A phenylalanine on one helix of the target, a DUF2007 domain-containing protein from Desulforamulus, lay in the middle of the site covered by a designed 125-residue nanobody. All structures and binding effects described here were predicted by computation, and none was measured at the bench.

Target sequence: MFCPKCKCEYREGFTVCADCKIQLVDELQEEIPQNKEYIQYVYIMSSLNPGEITFIKSILESENITYYIKGENNLYTPLTEPARVMVSKEQAELVKVLLREL

Starting nanobody: QVQLVESGGGSVQAGGSLRLSCAASGQTSSIRGMGWFRQAPGKEREGVAALIVSTGRTYYADSVKGRFTVSLDNAKNTVYLQMNSLKPEDTALYYCAALMRLNYDDDYFEFEAYWGQGTQVTVSA

The predicted pose of the binder on its target:
């Protein structure tokens, strides 16, 4: 669950952003600029393992998947949260198919 | 537990070729993907090529497409990287990796990665 204003992620069971006092949404939506396209991202998987993240990145890049790794620097500190693979909403089902083949 | 041992690295002049091998041992039936990664001094480790064991589908970094070929010999549990038309920028420590899936939920993906020790590839101008 996400706050659409501050973009903070909340675990299941939360319905309101504590800071912004607005209703959480299942997926973030971004506005599209006039000369650029904002990309809506969705969650695919989490990992505490830098090796796993590196392997998944190589597959995504090879397929020209638009992605980012949320919290990637967590992998290099005493971890309380894993890194999260976020991919464009448009390509999310393709990515899930690729990962299911694994 | 899986152990990976790379071989085939060495020195070659630009335009040359090398073939890397990665032999897997242990619980190899659990391997779902295998790949090659590289790390040059002062740079992050980057993906070079990967292969999905169940389908044989291959993936390549843009910088190596058309020059490198990844393949798998299931009988020997060995993945290969054929590197042709080598360039000085291909100089790096090359690692083999194996990816094992820890569950089979369609919407919850969890993997474990195993890595070899690496084999050095040096390409001189």

Residues were numbered sequentially along each chain, without an antibody numbering scheme. The phenylalanine, target Phe55, was surrounded by the binder's Phe37, Ala50, Ala97 and Leu99. The binder's CDR2 reached target Glu63 and Glu101, while CDR3 stretched from target Gly51 across Met45 to Arg100. Each mutant of the nanobody was compared with the baseline, the best design up to that point.

## Positions 32 and 113

Arg32→Val + Ala113→Ser left predicted binding about the same, and the starting design remained the baseline. In CDR1, valine kept the arginine's contact with target Leu102. In CDR3, serine traded contact with target Gly51 for hydrogen bonds to target Asn49 and the Glu52 backbone. The binder's Leu99 and Arg101 no longer rested against target Leu102, so gains and losses may have cancelled.

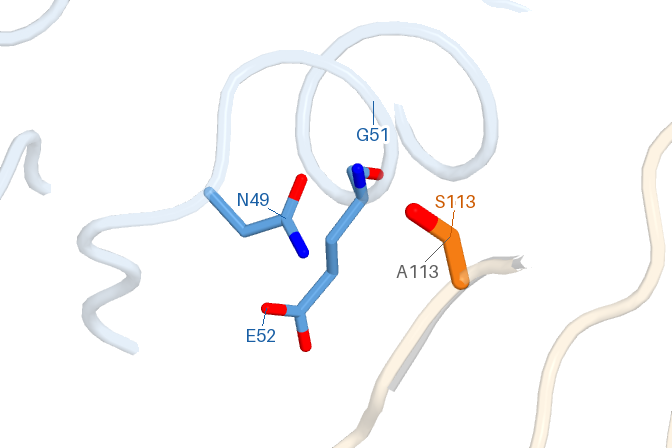
Ala113→Ser beside target Asn49, Gly51 and Glu52, with the old side chain gray, the new one orange and target residues blue. The close-ups each come from a single predicted structure, whose polar contacts are dashed; the text goes by what most predictions agree on, which may be fewer bonds.

## Positions 99 and 111

Predicted affinity fell with Leu99→Gln + Phe111→Trp, and the pair was discarded. These CDR3 residues had covered a largely nonpolar patch including target Met45, Phe55, Ile56 and Leu102. The mutant could not be placed reliably, leaving open whether glutamine's polarity, tryptophan's bulk or both were responsible.

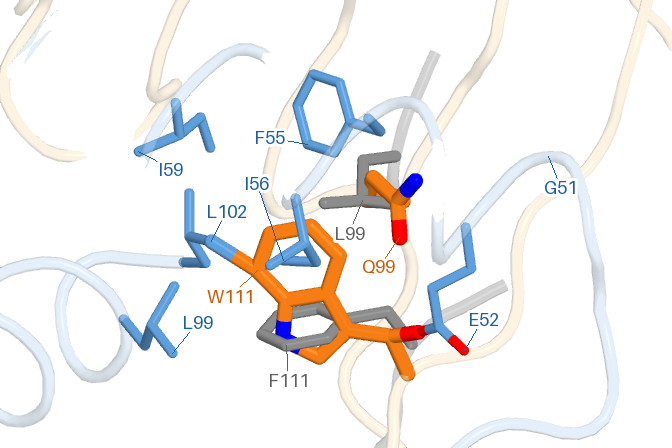
Leu99→Gln + Phe111→Trp near target Glu52, Phe55, Ile56 and Leu102.

## Position 34

Met34→Ile made no appreciable difference to predicted binding and was not kept. Both hydrophobic side chains at this CDR1 position only grazed target Phe55.

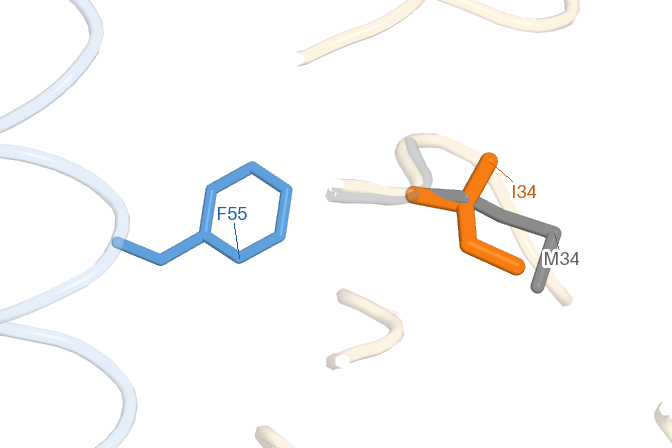
Met34→Ile beside target Phe55.

## Positions 99 and 106

With Leu99→Met + Asp106→Trp, predicted affinity held level, so the baseline stood. Methionine stayed on target Glu52 and Phe55 and reached Ile56 instead of Leu102, preserving nonpolar cover. Tryptophan, also in CDR3, lay against target Arg100 and retained the aspartate's backbone hydrogen bond to it.

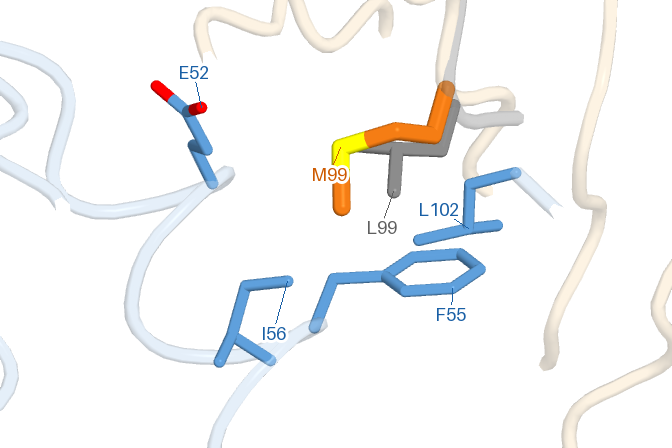
Leu99→Met among target Glu52, Phe55, Ile56 and Leu102.

## Position 59

Tyr59→Glu produced no clear change in predicted binding and was set aside. The CDR2 tyrosine had lain across target Ile59, Ser62 and Glu63. Glutamate gave up the Ile59 contact and hydrogen-bonded to Ser62, but brought a negative charge close to Glu63. The binder's Tyr60 also lost its backbone bond to target Ser62, perhaps offsetting the new one.

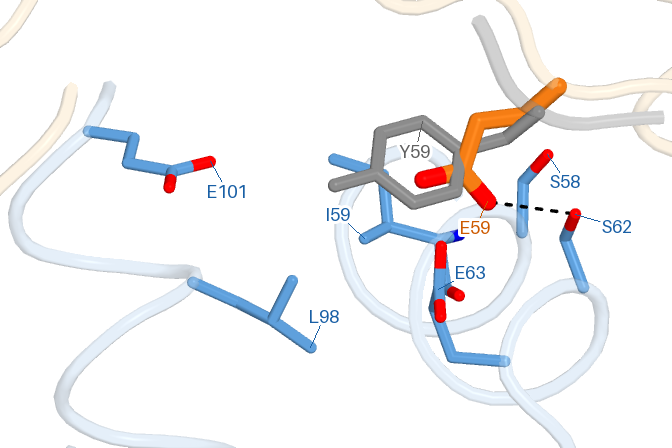
Tyr59→Glu near target Ile59, Ser62 and Glu63.

## Position 106

Asp106→Asn left predicted affinity essentially unchanged and was not adopted. Contact with target Arg100 and the backbone hydrogen bond both survived, suggesting that the aspartate's charge contributed little.

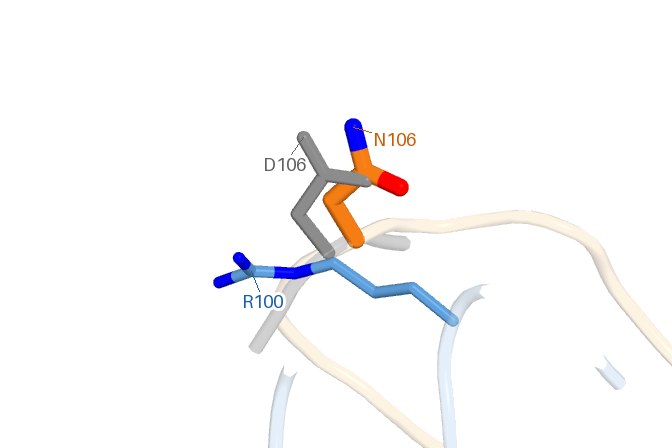
Asp106→Asn beside target Arg100.

## Positions 55 and 97

Thr55→Lys + Ala97→Trp weakened predicted binding, and both were dropped. The CDR2 threonine had touched target Glu101, and the CDR3 alanine target Phe55. No trustworthy arrangement emerged for the mutant. Tryptophan may have been too large for the alanine's space, although its effect was not separated from the lysine's.

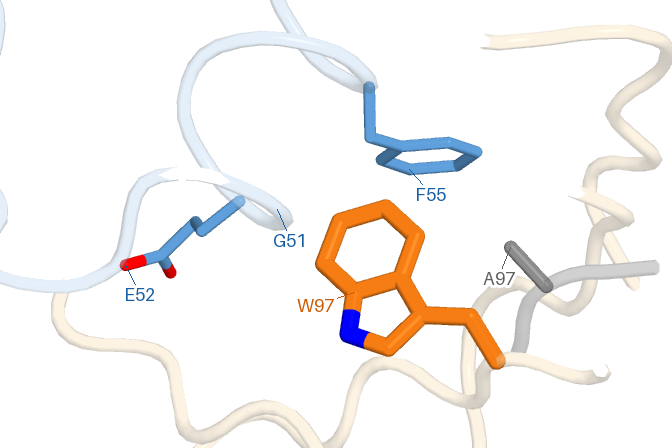
Ala97→Trp near target Gly51, Glu52 and Phe55.

## Position 32

Predicted binding was weaker with Arg32→Ile, so arginine stayed. It had rested on target Leu102, whereas the mutant's position on the target was uncertain. Because the similar valine had been tolerated alongside Ala113→Ser, neither lost charge nor branching offered a simple explanation.

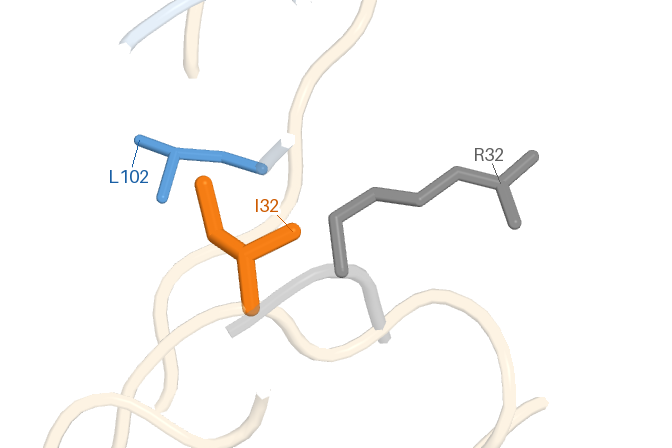
Arg32→Ile beside target Leu102.

## Position 52

Ile52→Thr raised predicted affinity substantially and became the baseline. Like isoleucine, this CDR2 threonine touched target Glu101 and Leu102, but its surroundings changed. The binder's Arg57 switched its salt bridge from target Glu63 to Glu101, and both it and Tyr59 gained contact with target Leu98, while the binder's Leu99 left target Leu102. A smaller, more polar residue plausibly suited the neighboring glutamate and let CDR2 settle against that helix.

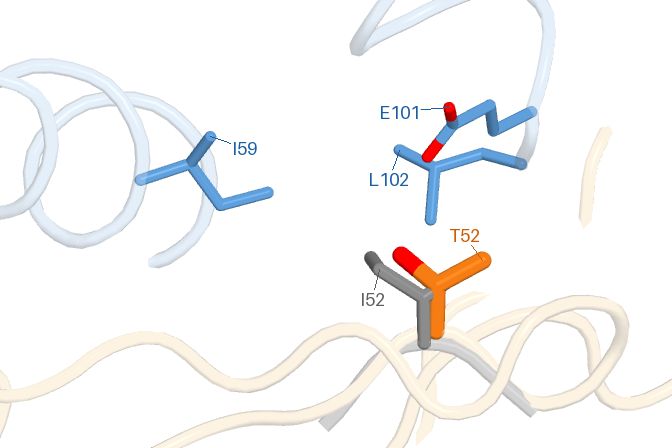
Ile52→Thr near target Ile59, Glu101 and Leu102.

## Position 113

Predicted binding was stronger with Ala113→Val, which joined Thr52 in the baseline. Alanine had only brushed target Gly51 and Glu52, whereas valine sat against both and reached Phe55. The binder's Leu99 also regained target Leu102. The added methyl groups probably filled space beside the glycine, which has no side chain to occupy it.

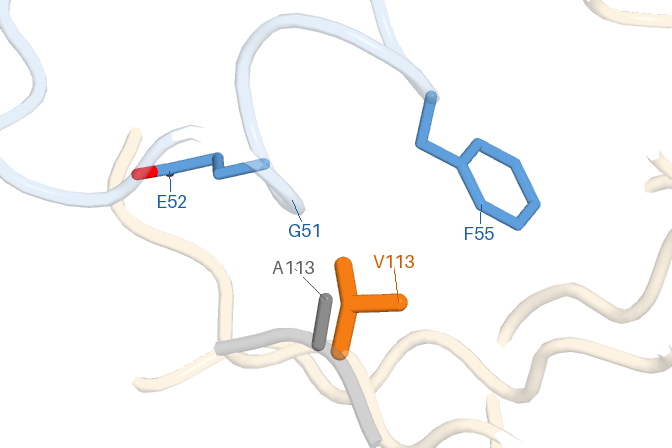
Ala113→Val against target Gly51, Glu52 and Phe55.

## Position 53

Val53→Thr had little effect on predicted affinity and was not retained. Neither residue at this CDR2 position engaged the target consistently, though the adjacent Thr52 lost contact with target Glu101.

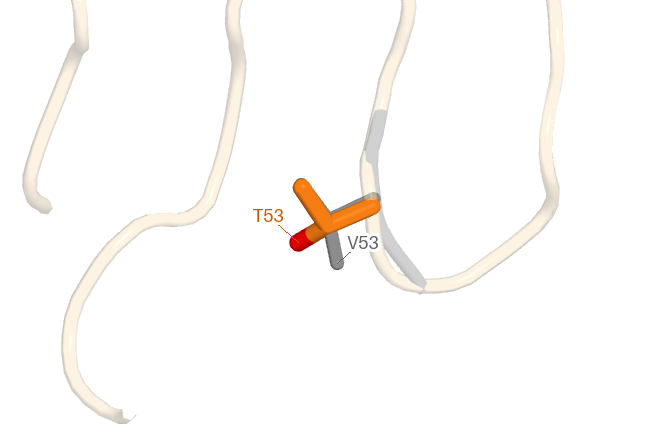
Val53→Thr, with no target residue near enough to be drawn.

## Positions 33 and 111

Gly33→Ala + Phe111→Lys left predicted binding comparable, and the baseline was unchanged. The CDR1 alanine made firmer contact with target Phe55. Lysine abandoned the ring's contacts with target Met45, Ile56 and Leu102, but formed a salt bridge with Glu52 and a backbone hydrogen bond to Asn49. The binder's Thr52 and Thr55 gained hydrogen bonds to target Glu101, while its Phe37 and Ala50 lost contacts. Polar gains apparently balanced the lost packing.

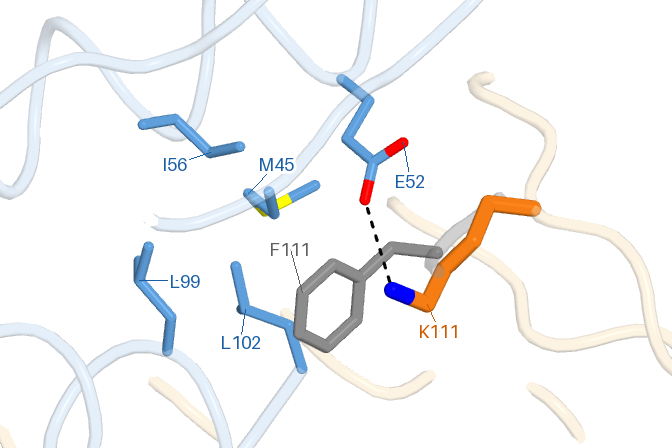
Phe111→Lys near target Met45, Glu52, Ile56 and Leu102.

## Position 33

Gly33→Ala alone did not move predicted affinity appreciably, and glycine stayed. Glycine had skimmed target Phe55 and Leu102, and the new methyl group met Phe55 without evident benefit. It was therefore unlikely to have masked a large penalty from lysine in the preceding mutant.

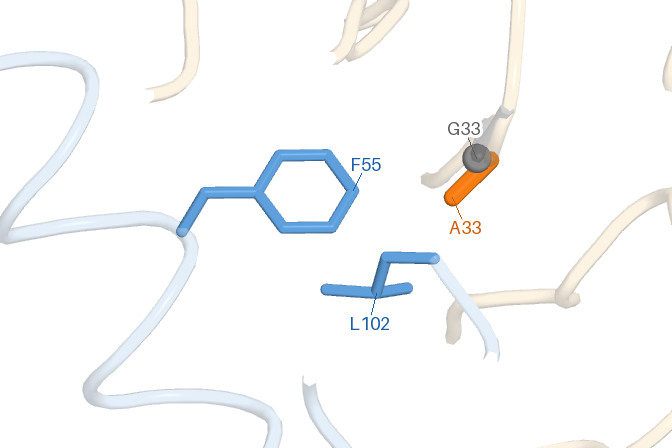
Gly33→Ala near target Phe55 and Leu102.

## Position 106

Predicted binding stayed much the same with Asp106→Tyr, which was passed over. Tyrosine still lay against target Arg100, with a side-chain hydrogen bond replacing the backbone one. This position appeared to accept very different residues.

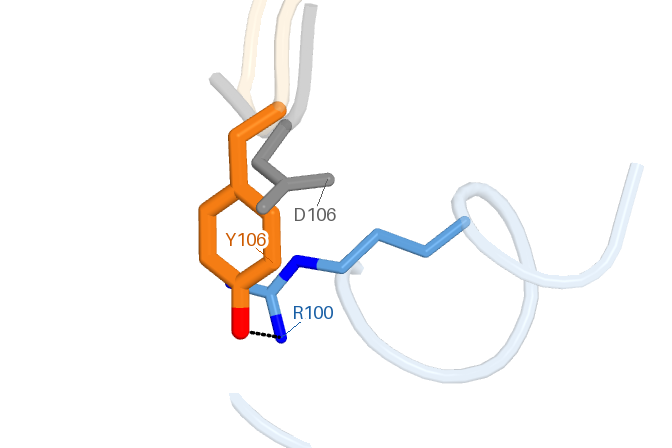
Asp106→Tyr beside target Arg100.

## Position 55

Thr55→Ser was neutral for predicted affinity and was not carried forward. Serine kept the contact with target Glu101 and added a hydrogen bond, which may have been worth little where water could compete for the carboxylate.

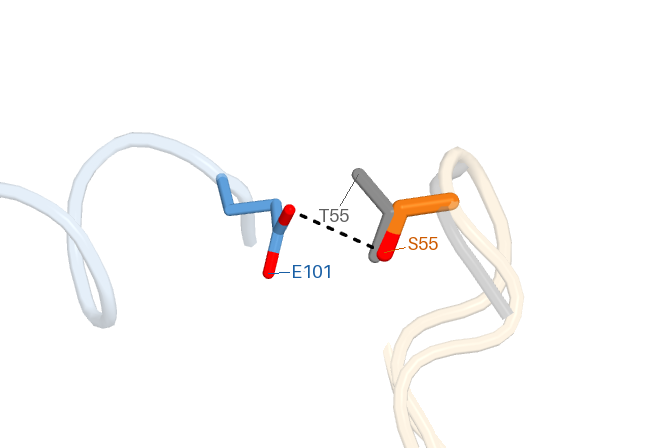
Thr55→Ser beside target Glu101.

## Position 107

Asp107→Ser barely altered predicted binding, and the baseline stood. The CDR3 aspartate's salt bridge with target Arg100 disappeared, and serine found no lasting partner. That ion pair thus seemed dispensable.

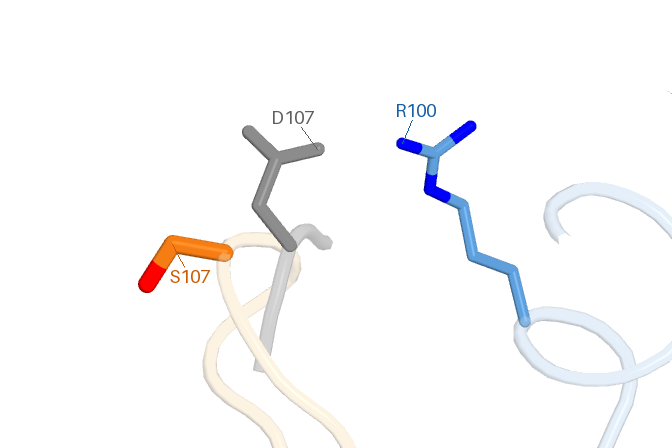
Asp107→Ser near target Arg100.

## Position 109

Predicted affinity fell sharply with Phe109→Ala, which was rejected. The CDR3 ring had nestled among target Ile44, Met45, Lys96, Leu99 and Arg100, and alanine held none of them. The binder's Arg57 also swung back from target Glu101 to Glu63, its Thr52 left target Leu102, and its Arg101 lost a hydrogen bond to the target Arg100 backbone. The ring probably anchored the wider interface through nonpolar packing.

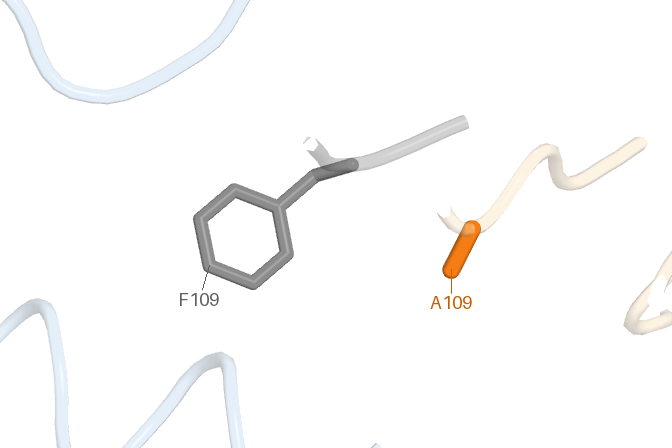
Phe109→Ala, with the old binder laid onto the new pose and no target residue near enough to be drawn.

## Positions 34 and 50

Met34→Ile + Ala50→Pro strengthened predicted binding, and both entered the baseline. Isoleucine again only grazed target Phe55. The CDR2 proline kept alanine's contact with Phe55 and extended to target Ser58, while the binder's framework Arg45 gained target Thr54. Proline's compact ring was the likelier contributor, since Met34→Ile had been neutral on an earlier baseline, but proline was never tested alone.

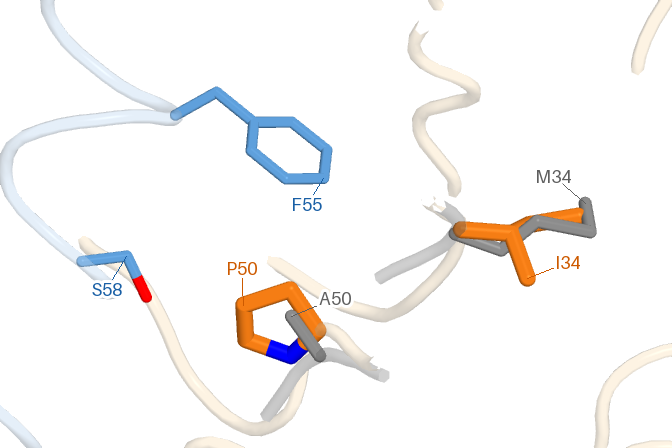
Met34→Ile + Ala50→Pro near target Phe55 and Ser58.

## Position 111

Phe111→Met made predicted binding much weaker and was not kept. Methionine still touched target Glu52 and Leu102, but lost Met45, Ile56 and the backbone hydrogen bond to Glu52. The binder's Arg45, Ala97 and Arg101 also lost interactions. The flexible chain apparently could neither fill the ring's space nor compensate with a salt bridge, as lysine may have done.

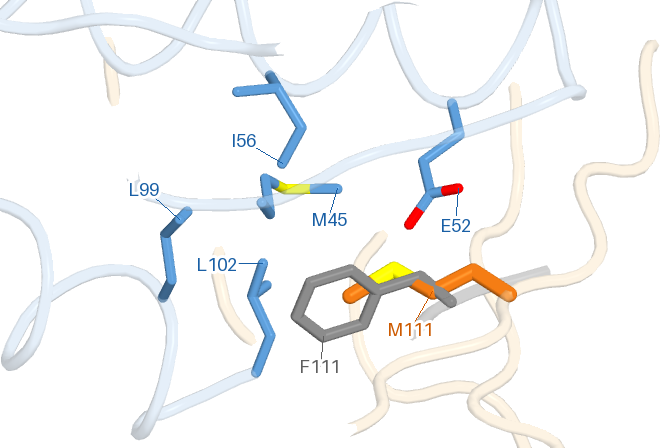
Phe111→Met among target Met45, Glu52, Ile56 and Leu102.

## What the predictions favored

The best design carried Met34→Ile + Ala50→Pro + Ile52→Thr + Ala113→Val. Its interface was modelled with confidence, and its predicted binding was much stronger than that of the starting nanobody.

Final nanobody: QVQLVESGGGSVQAGGSLRLSCAASGQTSSIRGIGWFRQAPGKEREGVAPLTVSTGRTYYADSVKGRFTVSLDNAKNTVYLQMNSLKPEDTALYYCAALMRLNYDDDYFEFEVYWGQGTQVTVSA

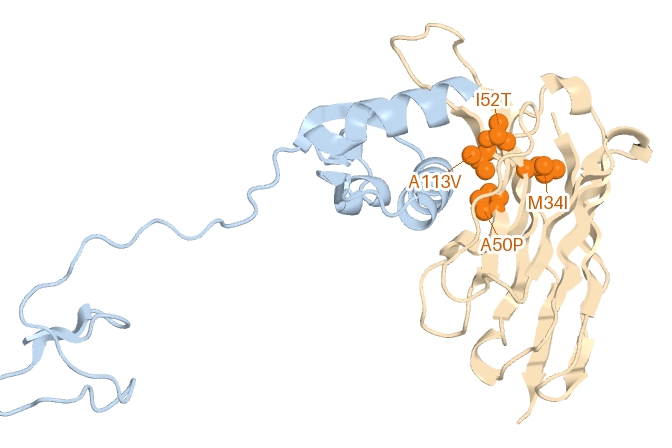
The whole final complex, with the target pale blue, the binder pale orange and the side chains that differ from the start as orange spheres.

The predictions favored phenylalanines at binder positions 109 and 111, covering the nonpolar surface around target Met45. Around target Phe55, they favored compact hydrophobic residues: valine at binder position 113 and probably proline at 50, with leucine or methionine at 99. Near target Glu101, they preferred the small, polar threonine at binder position 52, accompanied by a salt bridge from the binder's Arg57. Binder positions 53, 106 and 107 were permissive, and new hydrogen bonds elsewhere brought no clear gain.

The predictions argued most strongly against alanine at binder position 109 and methionine at 111, although lysine at 111 was tolerated alongside Gly33→Ala. They also disfavored Arg32→Ile and the pairs Leu99→Gln + Phe111→Trp and Thr55→Lys + Ala97→Trp. Overall, they favored keeping both aromatic anchors and refining the fit around them with small changes in side-chain size.